Designing a minibinder against a DUF4296 domain-containing protein

The target is a DUF4296 domain-containing protein from Phycisphaerae bacterium SM23_33, and the sequence used may be just one domain of it.

Target sequence: MRTITSIFAVLGLLALPGCRGKTTSISNSDYLLGLLGEAWNNARESLQSDQPNLDLLRSVHVLLTQRAPSRLPKDYQGSNKQQVLDKLKALGDAYTAEVASKMDFLSQRVRLKEGVKLEHVRAAFMKLDKDYRELEAMTR

The site is mostly helical. It takes in the target's hydrophobic N-terminal stretch around Ile7 and Phe8, a surface running from Tyr31 to Glu45, and another from Asp55 to Arg71. Target loops add Asn53 and Leu106 to Arg109.

The binder has 75 residues and three helices. Its starting sequence is: SREEARREFEEFLEELKRRYGVDLKADDLSEDNFDRISARAIEALRELRRRGIMTKEEYYNLFAMAHYFWPALFA

Structure prediction before any mutation:
């Protein structure tokens, strides 16, 4: 049985008109940095709840360590590019060491590793919030 | 595997079309095309949430699905 179907089974939504609007700039660094910010803020908000959506932690990790690093070296046009790339690398490494290390990201639904308490993940994530905000400020 | 991830992603897009009328294409699954498709999907999901049709938890689940697929497709 496909786990993707179970995610959609909880949605009882009406059909929407097709999305055939103008093509967005997918390689645009502003898009990826904005998506990282949304992922960060969604993860932070979710972690404050009693039943957080842990899948959002993988979204942050993939954006920090794979998607943004694969595109920003080519696509980022700011004069501070090297400082942005250095900060992104440092934040990605810190996130891997502090947050991802506590998680099982391999299954479709993200889980805590054995023996890890949710409060430890919350603390680890919030420890890095200032570093993320510095990156965000550098790219505005 | 990449072929399995591609099939799962295509099924995800078909489910979005079936359930929400979001008509996205996965003709050529490059990083650029994936980013384009996922950006359109995310904008549609934001609209559903803004109208009160989609709950926050539903939005989080669908927002996160892209990053379940991305490593298997491109890493």
């Amino acid at each position: 049985m496909r786990t993707i179907t179970s995610i959609f089974a909880v949605l009882g939504l009406l059909a929407l008109p097709g999305c055939r609007g103008k093509t967005t700039s997918i390689s645009n660094s502003d898009y990826l940095l904005g998506l990282l910010g949304e992922a960060w803020n969604n993860a932070r908000e979710s972690l404050q709840s009693d039943q957080p959506n842990l899948d959002l932690l993988r979204s942050v990790h993939v954006l920090l360590t794979q998607r943004a690093p694969s595109r920003l070296p080519k696509d980022y046009q700011g004069s501070n590019k090297q400082q942005v790339l250095d900060k992104l690398k440092a934040l990605g490494d810190a996130y891997t060491a502090e947050v991802a290390s506590k998680m099982d990201f391999l299954s479709q639904r993200v889980r805590l590793k054995e023996g890890v308490k949710l409060e430890h993940v919350r603390a680890a994530f919030m420890k890095l919030d200032k570093d993320y905000r510095e990156l965000e400020a550098m790219t505005r | 595997s990449r072929e399995e991830a591609r099939r799962e992603f295509e099924e995800f897009l078909e489910e979005l079309k079936r359930r929400y009328g979001v008509d996205l294409k996965a003709d050529d699954l490059s990083e650029d095309n994936f980013d384009r498709i996922s950006a359109r999907a995310i904008e549609a999901l934001r609209e559903l949430r803004r109208r009160g049709i989609m709950t926050k938890e539903e939005y989080y689940n669908l927002f996160a699905m892209a990053h379940y697929f991305w490593p298997a497709l491109f890493a």

All structures and binding effects here are predicted by a model, and none is an experimental finding. Each mutant is made from, and compared with, the best design so far, called the template.

The first mutant changes Tyr68 to Trp in the binder's third helix, and predicted affinity decreases. The tyrosine lies against target Arg58 and Gln108, whereas tryptophan keeps only Arg58. Nearby, binder His67 gains target Leu35 but loses its hydrogen bond to target Ser59, and both it and binder Trp70 leave target Val62. The larger ring seems to unsettle its neighbours, and Tyr68 stays.

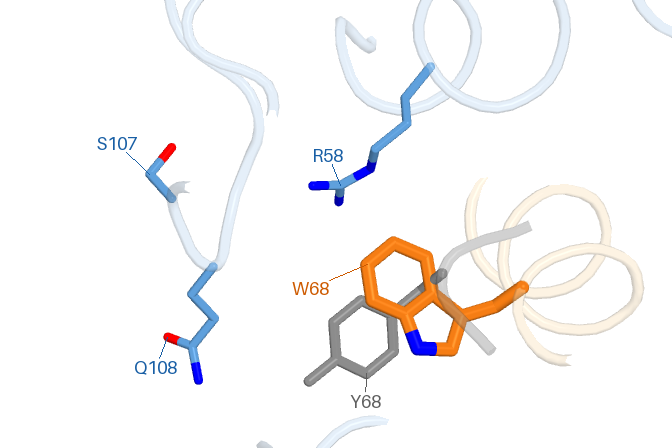
Tyr68 to Trp beside target Arg58, Ser107 and Gln108, with the old side chain gray, the new one orange and target residues blue. Only one of the repeated predictions is pictured each time, with dashes for its possible hydrogen bonds; the text counts only contacts that most of the models share.

With His67 to Gln and Trp70 to Tyr, also in the third helix, the modelled interaction gets stronger. Glutamine keeps the histidine's hydrogen bond to target Arg67 and its packing with target Ser59 and Leu63, though not the bond to Ser59. Tyrosine covers the same target residues as tryptophan: Val62, Gln66 and Arg67. Binder Pro71 now reaches Gln66 too. A flexible amide and a smaller ring may fit this surface more easily, but their effects cannot be separated. Both enter the template.

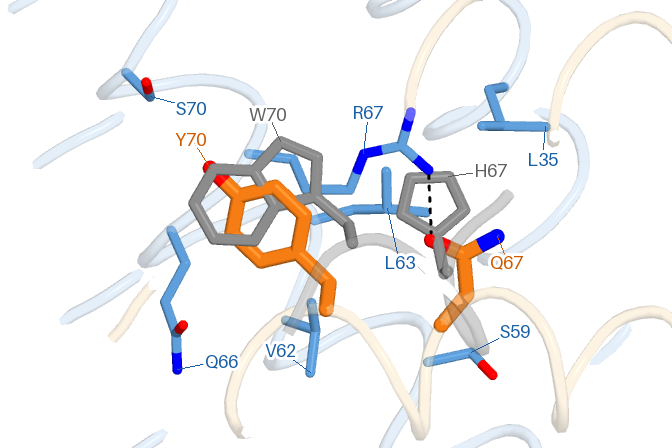
His67 to Gln and Trp70 to Tyr among target Ser59, Val62, Leu63, Gln66 and Arg67.

Ser38 to Asp, in the binder's second helix, is expected to help. Serine only grazes target Tyr31 and Arg67. Aspartate engages both, with a hydrogen bond to the tyrosine and a salt bridge to the arginine. A carboxylate is a natural partner for these donors, which probably explains the gain. Asp38 is carried forward.

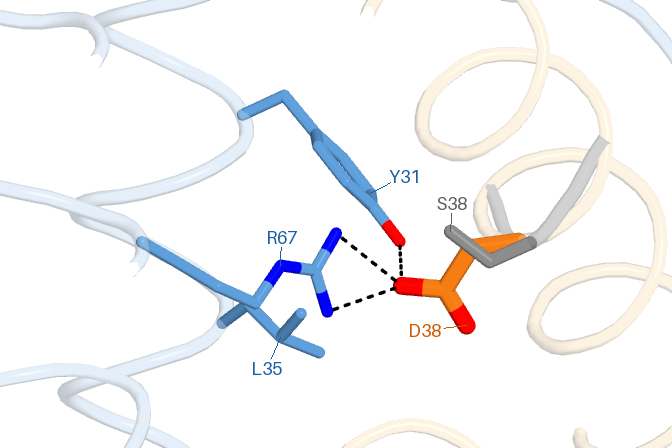
Ser38 to Asp near target Tyr31, Leu35 and Arg67, with the old binder laid onto the new pose.

Combining Asn61 to Asp with Pro71 to Ala in the third helix is predicted to be very damaging. Aspartate keeps the hydrogen bond to target Asn53 and adds a salt bridge to target Arg109, but it puts a negative charge close to target Asp55. Alanine gives up most of the proline's contact with target Val62 and Gln66. Repulsion and lost packing could both contribute, and neither mutation is kept.

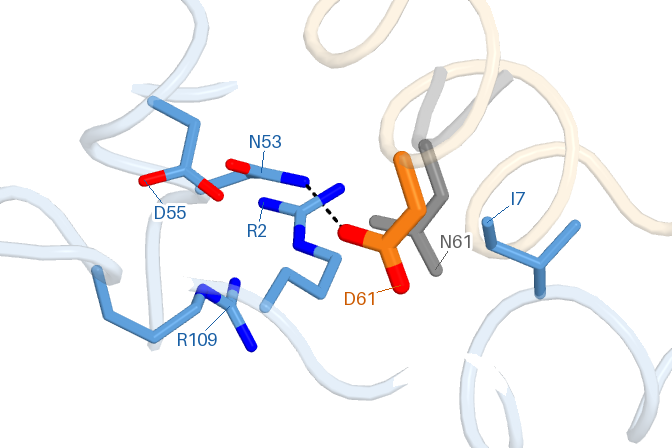
Asn61 to Asp near target Asn53, Asp55 and Arg109.

The next mutant carries Asp27 to Glu, Asp35 to Asn and Tyr60 to Asn, and predicted affinity increases. Binder position 27, in a loop, has no lasting contact either way. In the second helix, Asn35 trades salt bridges with target Arg67 and Arg71 for a hydrogen bond to Arg67. In the third, Asn60 keeps target Leu56 but drops the tyrosine's contacts with target Asn42, Glu45 and Asn53.

These local losses do not explain the gain. However, the binder also settles differently: its Ser1 forms a backbone hydrogen bond with target Leu106, its Glu8 bonds to target Gln108, and its Ile42 meets target Leu35. The new seating may be what helps, though no single mutation can be credited. All three join the template.

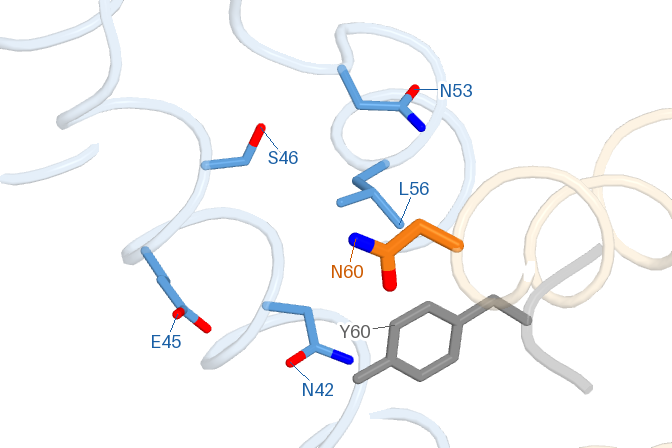
Tyr60 to Asn near target Asn42, Glu45, Asn53 and Leu56.

On this template, Asp28 to Asn together with Asn61 to Asp and Pro71 to Ala is expected to hurt. Binder loop position 28 stays clear of the target. Asp61 again pairs with target Arg109 while approaching target Asp55, and Ala71 hardly reaches target Val62 and Gln66. The backbone bonds to target Leu106 and Tyr31 also disappear. The mutant is set aside.

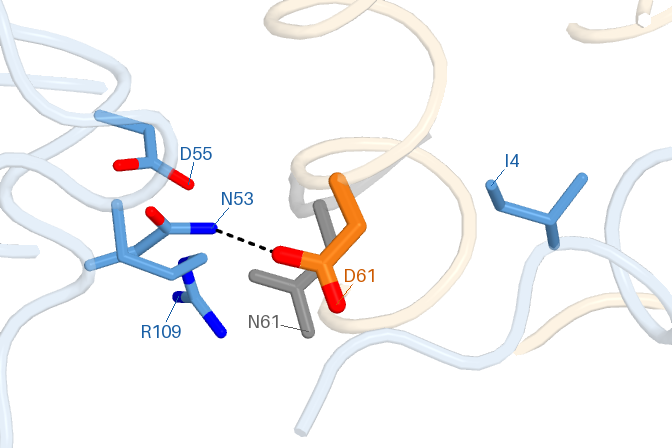
Asn61 to Asp with target Ile4, Asn53, Asp55 and Arg109.

Ile37 to Leu with Leu62 to Asn is predicted to be tolerated, with no real change. Leu37, in the second helix, brushes target Leu11 and Leu14, where isoleucine has no stable partner. Asn62, in the third, keeps the leucine's contact with target Ile7 and adds a hydrogen bond to its backbone. That bond may offset the loss of a hydrophobic side chain. The template stays as it is.

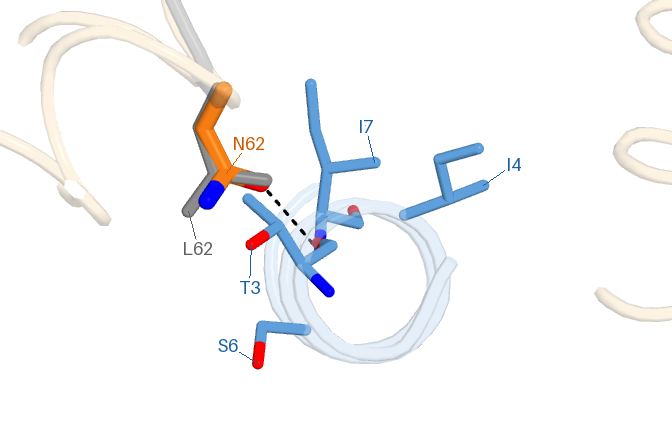
Leu62 to Asn beside target Thr3, Ile4, Ser6 and Ile7.

When Pro71 to Ala is made alone, the modelled interaction gets weaker. The proline ring rests against target Val62 and Gln66, which alanine's methyl group scarcely reaches. New contacts from binder Phe63 to target Ser59 and Leu63 do not make up for it. Proline probably serves as a compact nonpolar packing surface here, and it is retained.

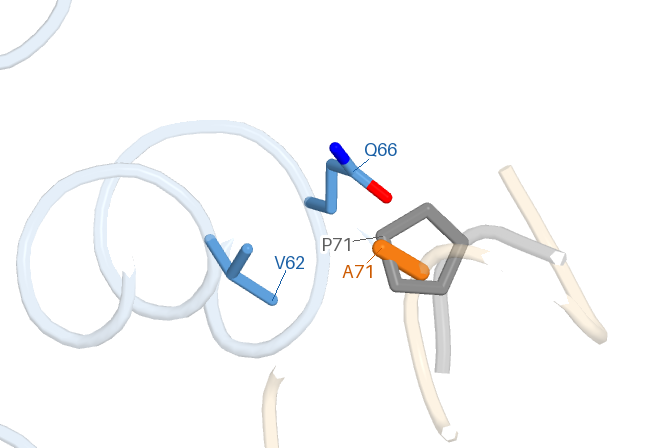
Pro71 to Ala opposite target Val62 and Gln66.

Asp38 to Arg plus Tyr59 to Phe is expected to hurt severely. The model cannot place this mutant reliably, so any explanation rests on the template's contacts. Arginine would put a positive charge beside target Arg67, replacing the acid that bonds to it and to target Tyr31. Phenylalanine lacks the hydroxyl with which binder Tyr59 bonds to target Glu38. Either could be costly, and both are dropped.

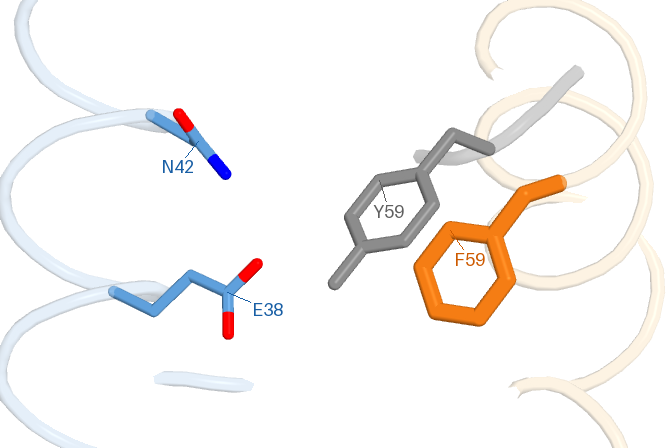
Tyr59 to Phe near target Glu38 and Asn42, with the mutant laid onto the template's pose.

For Glu8 to Lys, Asn35 to Asp and Ala39 to Ile together, predicted affinity decreases sharply. Lys8, in the first helix, loses the hydrogen bond to target Gln108. Asp35 restores salt bridges to target Arg67 and Arg71. Ile39 touches target Thr23 and Tyr31 but lacks the alanine's backbone bond to Tyr31. The binder moves and lets go of target Ile7, Phe8 and Leu106. Extra bulk at position 39 or the reversed charge at 8 might be responsible. None of the three is adopted.

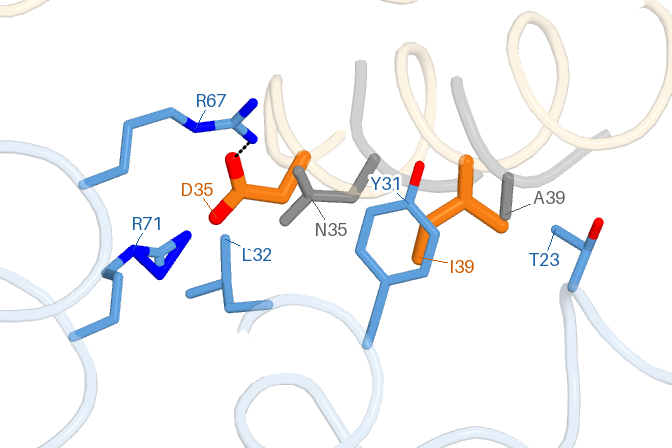
Asn35 to Asp and Ala39 to Ile near target Thr23, Tyr31, Arg67 and Arg71, with the old binder laid onto the new pose.

Ile37 to Leu by itself leaves predicted affinity about level. The leucine only skims target Leu11, so this exchange of similar side chains at the interface's edge has little to alter. It also suggests that Leu62 to Asn, its earlier partner, is close to neutral. The template keeps Ile37.

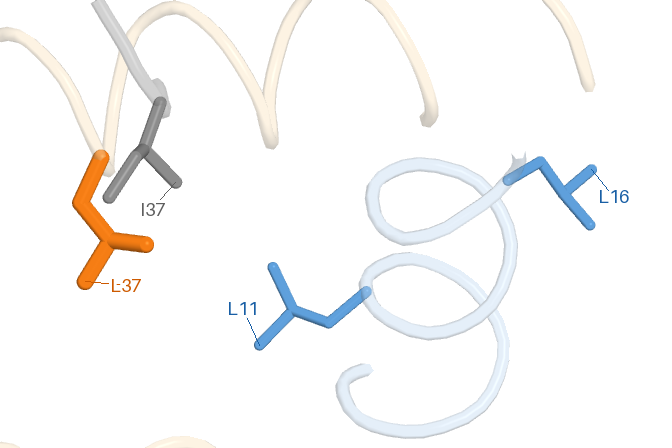
Ile37 to Leu near target Leu11 and Leu16.

Pairing Ile37 to Leu with Pro71 to Ala is predicted to be damaging. Leu37 finds no lasting partner, and Ala71 holds target Val62 but loses Gln66. The binder slides, gaining contacts with target Ile4, Leu11 and Leu63 while its Ser1 leaves target Leu106 and its Tyr68 leaves target Gln108. The single mutants point to the missing proline as the likely cause. The pair is discarded.

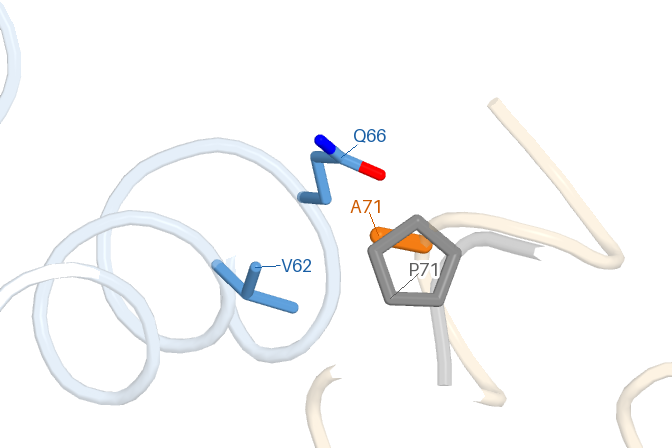
Pro71 to Ala with target Val62 and Gln66.

With Phe12 to Thr, Arg36 to Met and Phe63 to Lys, one in each helix, the modelled interaction gets far weaker. No dependable placement emerges. In the template, binder Phe12 lies against target Phe8, binder Arg36 has no settled contact, and binder Phe63 covers target Leu35, Glu38 and Ala39. Small polar threonine and charged lysine are poor substitutes for aromatic rings on largely nonpolar patches, so they are the likelier causes, although neither is tested alone. The template is unchanged.

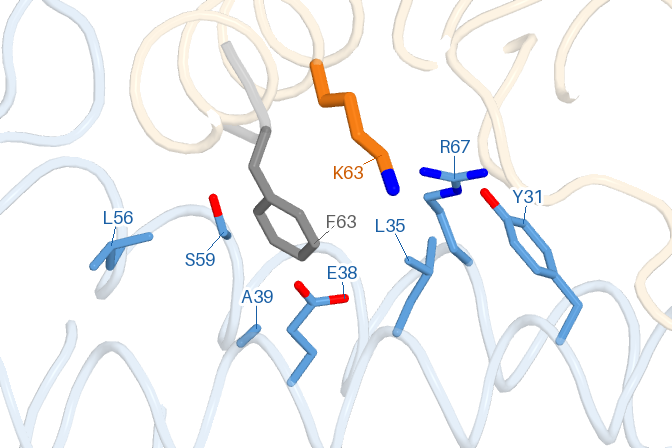
Phe63 to Lys near target Leu35, Glu38 and Ala39, with the mutant laid onto the template's pose.

Arg6 to Glu with Pro71 to Ala is expected to hurt. Binder position 6, in the first helix, stays out of regular contact with either charge. Ala71 again falls short of target Val62 and Gln66, and the binder repositions, losing hydrogen bonds to target Tyr31, Leu106 and Gln108. Losing the proline could account for the result by itself. Neither mutation goes forward.

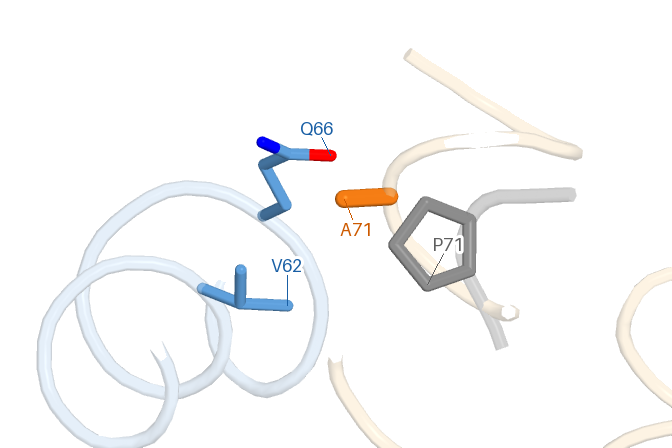
Pro71 to Ala facing target Val62 and Gln66.

Glu31 to Ala and Asn61 to Thr together bring a large decrease in predicted affinity. The model is unsure where this mutant sits. Alanine cannot make the hydrogen bond from binder Glu31, in the second helix, to target Ser70. Threonine is shorter than asparagine and branched, so it may miss target Asn53. Their shares in the loss are unknown, and both are left out.

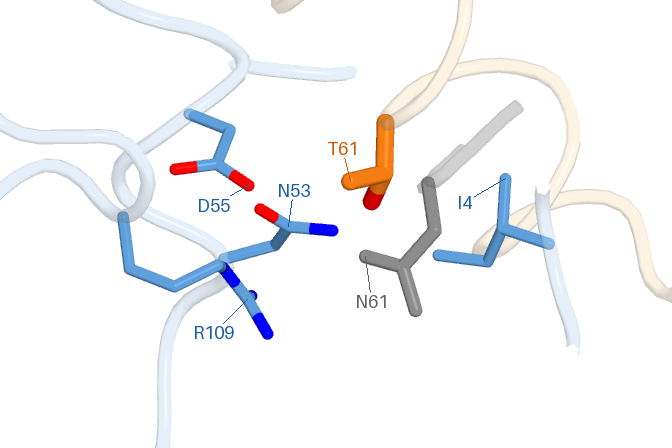
Asn61 to Thr near target Asn53, Asp55 and Arg109, with the mutant laid onto the template's pose.

Asn61 to Asp on its own is predicted to be damaging. The hydrogen bond to target Asn53 survives and the salt bridge to target Arg109 forms, but the carboxylate sits near target Asp55, and binder Ser1 loses its bond to target Leu106. Repulsion appears to outweigh the salt bridge, whereas asparagine makes the hydrogen bond without bringing a charge. Asn61 remains.

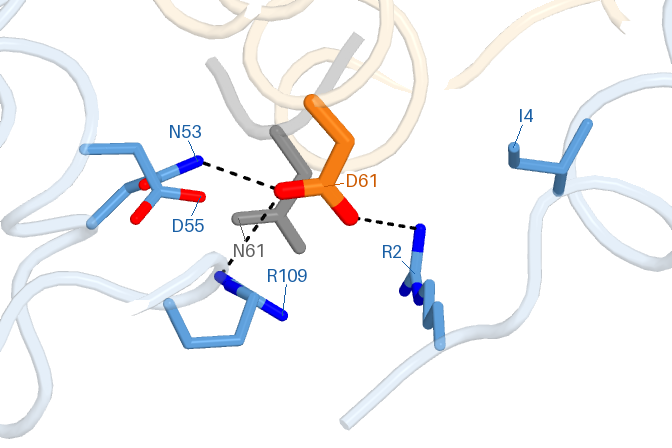
Asn61 to Asp among target Asn53, Asp55 and Arg109.

Arg49 to Leu, in the second helix, is expected to make little difference. Neither side chain keeps in touch with the target, which probably explains why so large a chemical change is tolerated. Contacts gained elsewhere, with target Cys19 and Gln66, bring no clear benefit. The template keeps Arg49.

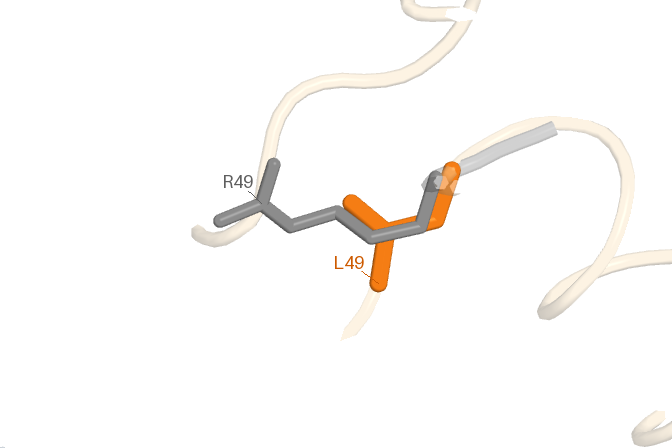
Arg49 to Leu, with no target residue close enough to be drawn.

The best design overall carries Asp27 to Glu, Asp35 to Asn, Ser38 to Asp, Tyr60 to Asn, His67 to Gln and Trp70 to Tyr. Its predicted affinity is far higher than that of the starting design, and its interface is modelled with confidence.

Final sequence: SREEARREFEEFLEELKRRYGVDLKAEDLSEDNFNRIDARAIEALRELRRRGIMTKEEYNNLFAMAQYFYPALFA

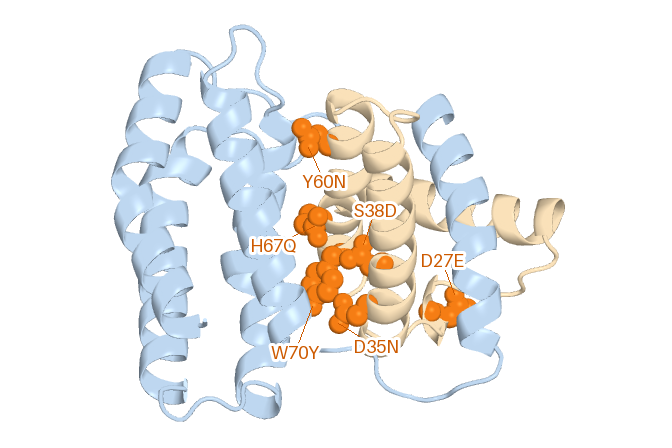
The final complex, with the target pale blue, the binder pale orange and side chains that differ from the start as orange spheres.

The predictions favor a binder whose second and third helices carry most of the interface. Single mutations give the clearest guidance: an acid at binder position 38 for target Tyr31 and Arg67, a neutral amide at 61 for target Asn53, tyrosine over tryptophan at 68 for target Arg58 and Gln108, and proline at 71 for target Val62 and Gln66.

Combined mutations give less certain support to Gln67 and Tyr70 along the target's Ser59 to Arg67 surface, and to asparagine at binder positions 35 and 60. They also favor keeping the binder's Phe12 and Phe63 on nonpolar patches, its small Ala39 against target Tyr31, and its Glu8, Glu31 and Tyr59 as hydrogen bond partners for target Gln108, Ser70 and Glu38 respectively. Binder positions 37 and 49, and probably 62, tolerate the changes tried.

The predictions argue against an acid beside target Asp55, extra bulk at binder position 68, alanine in place of binder Pro71 and, more tentatively, a positive charge facing target Arg67. At this site, a new salt bridge is expected to help only when the surrounding residues also suit the charge.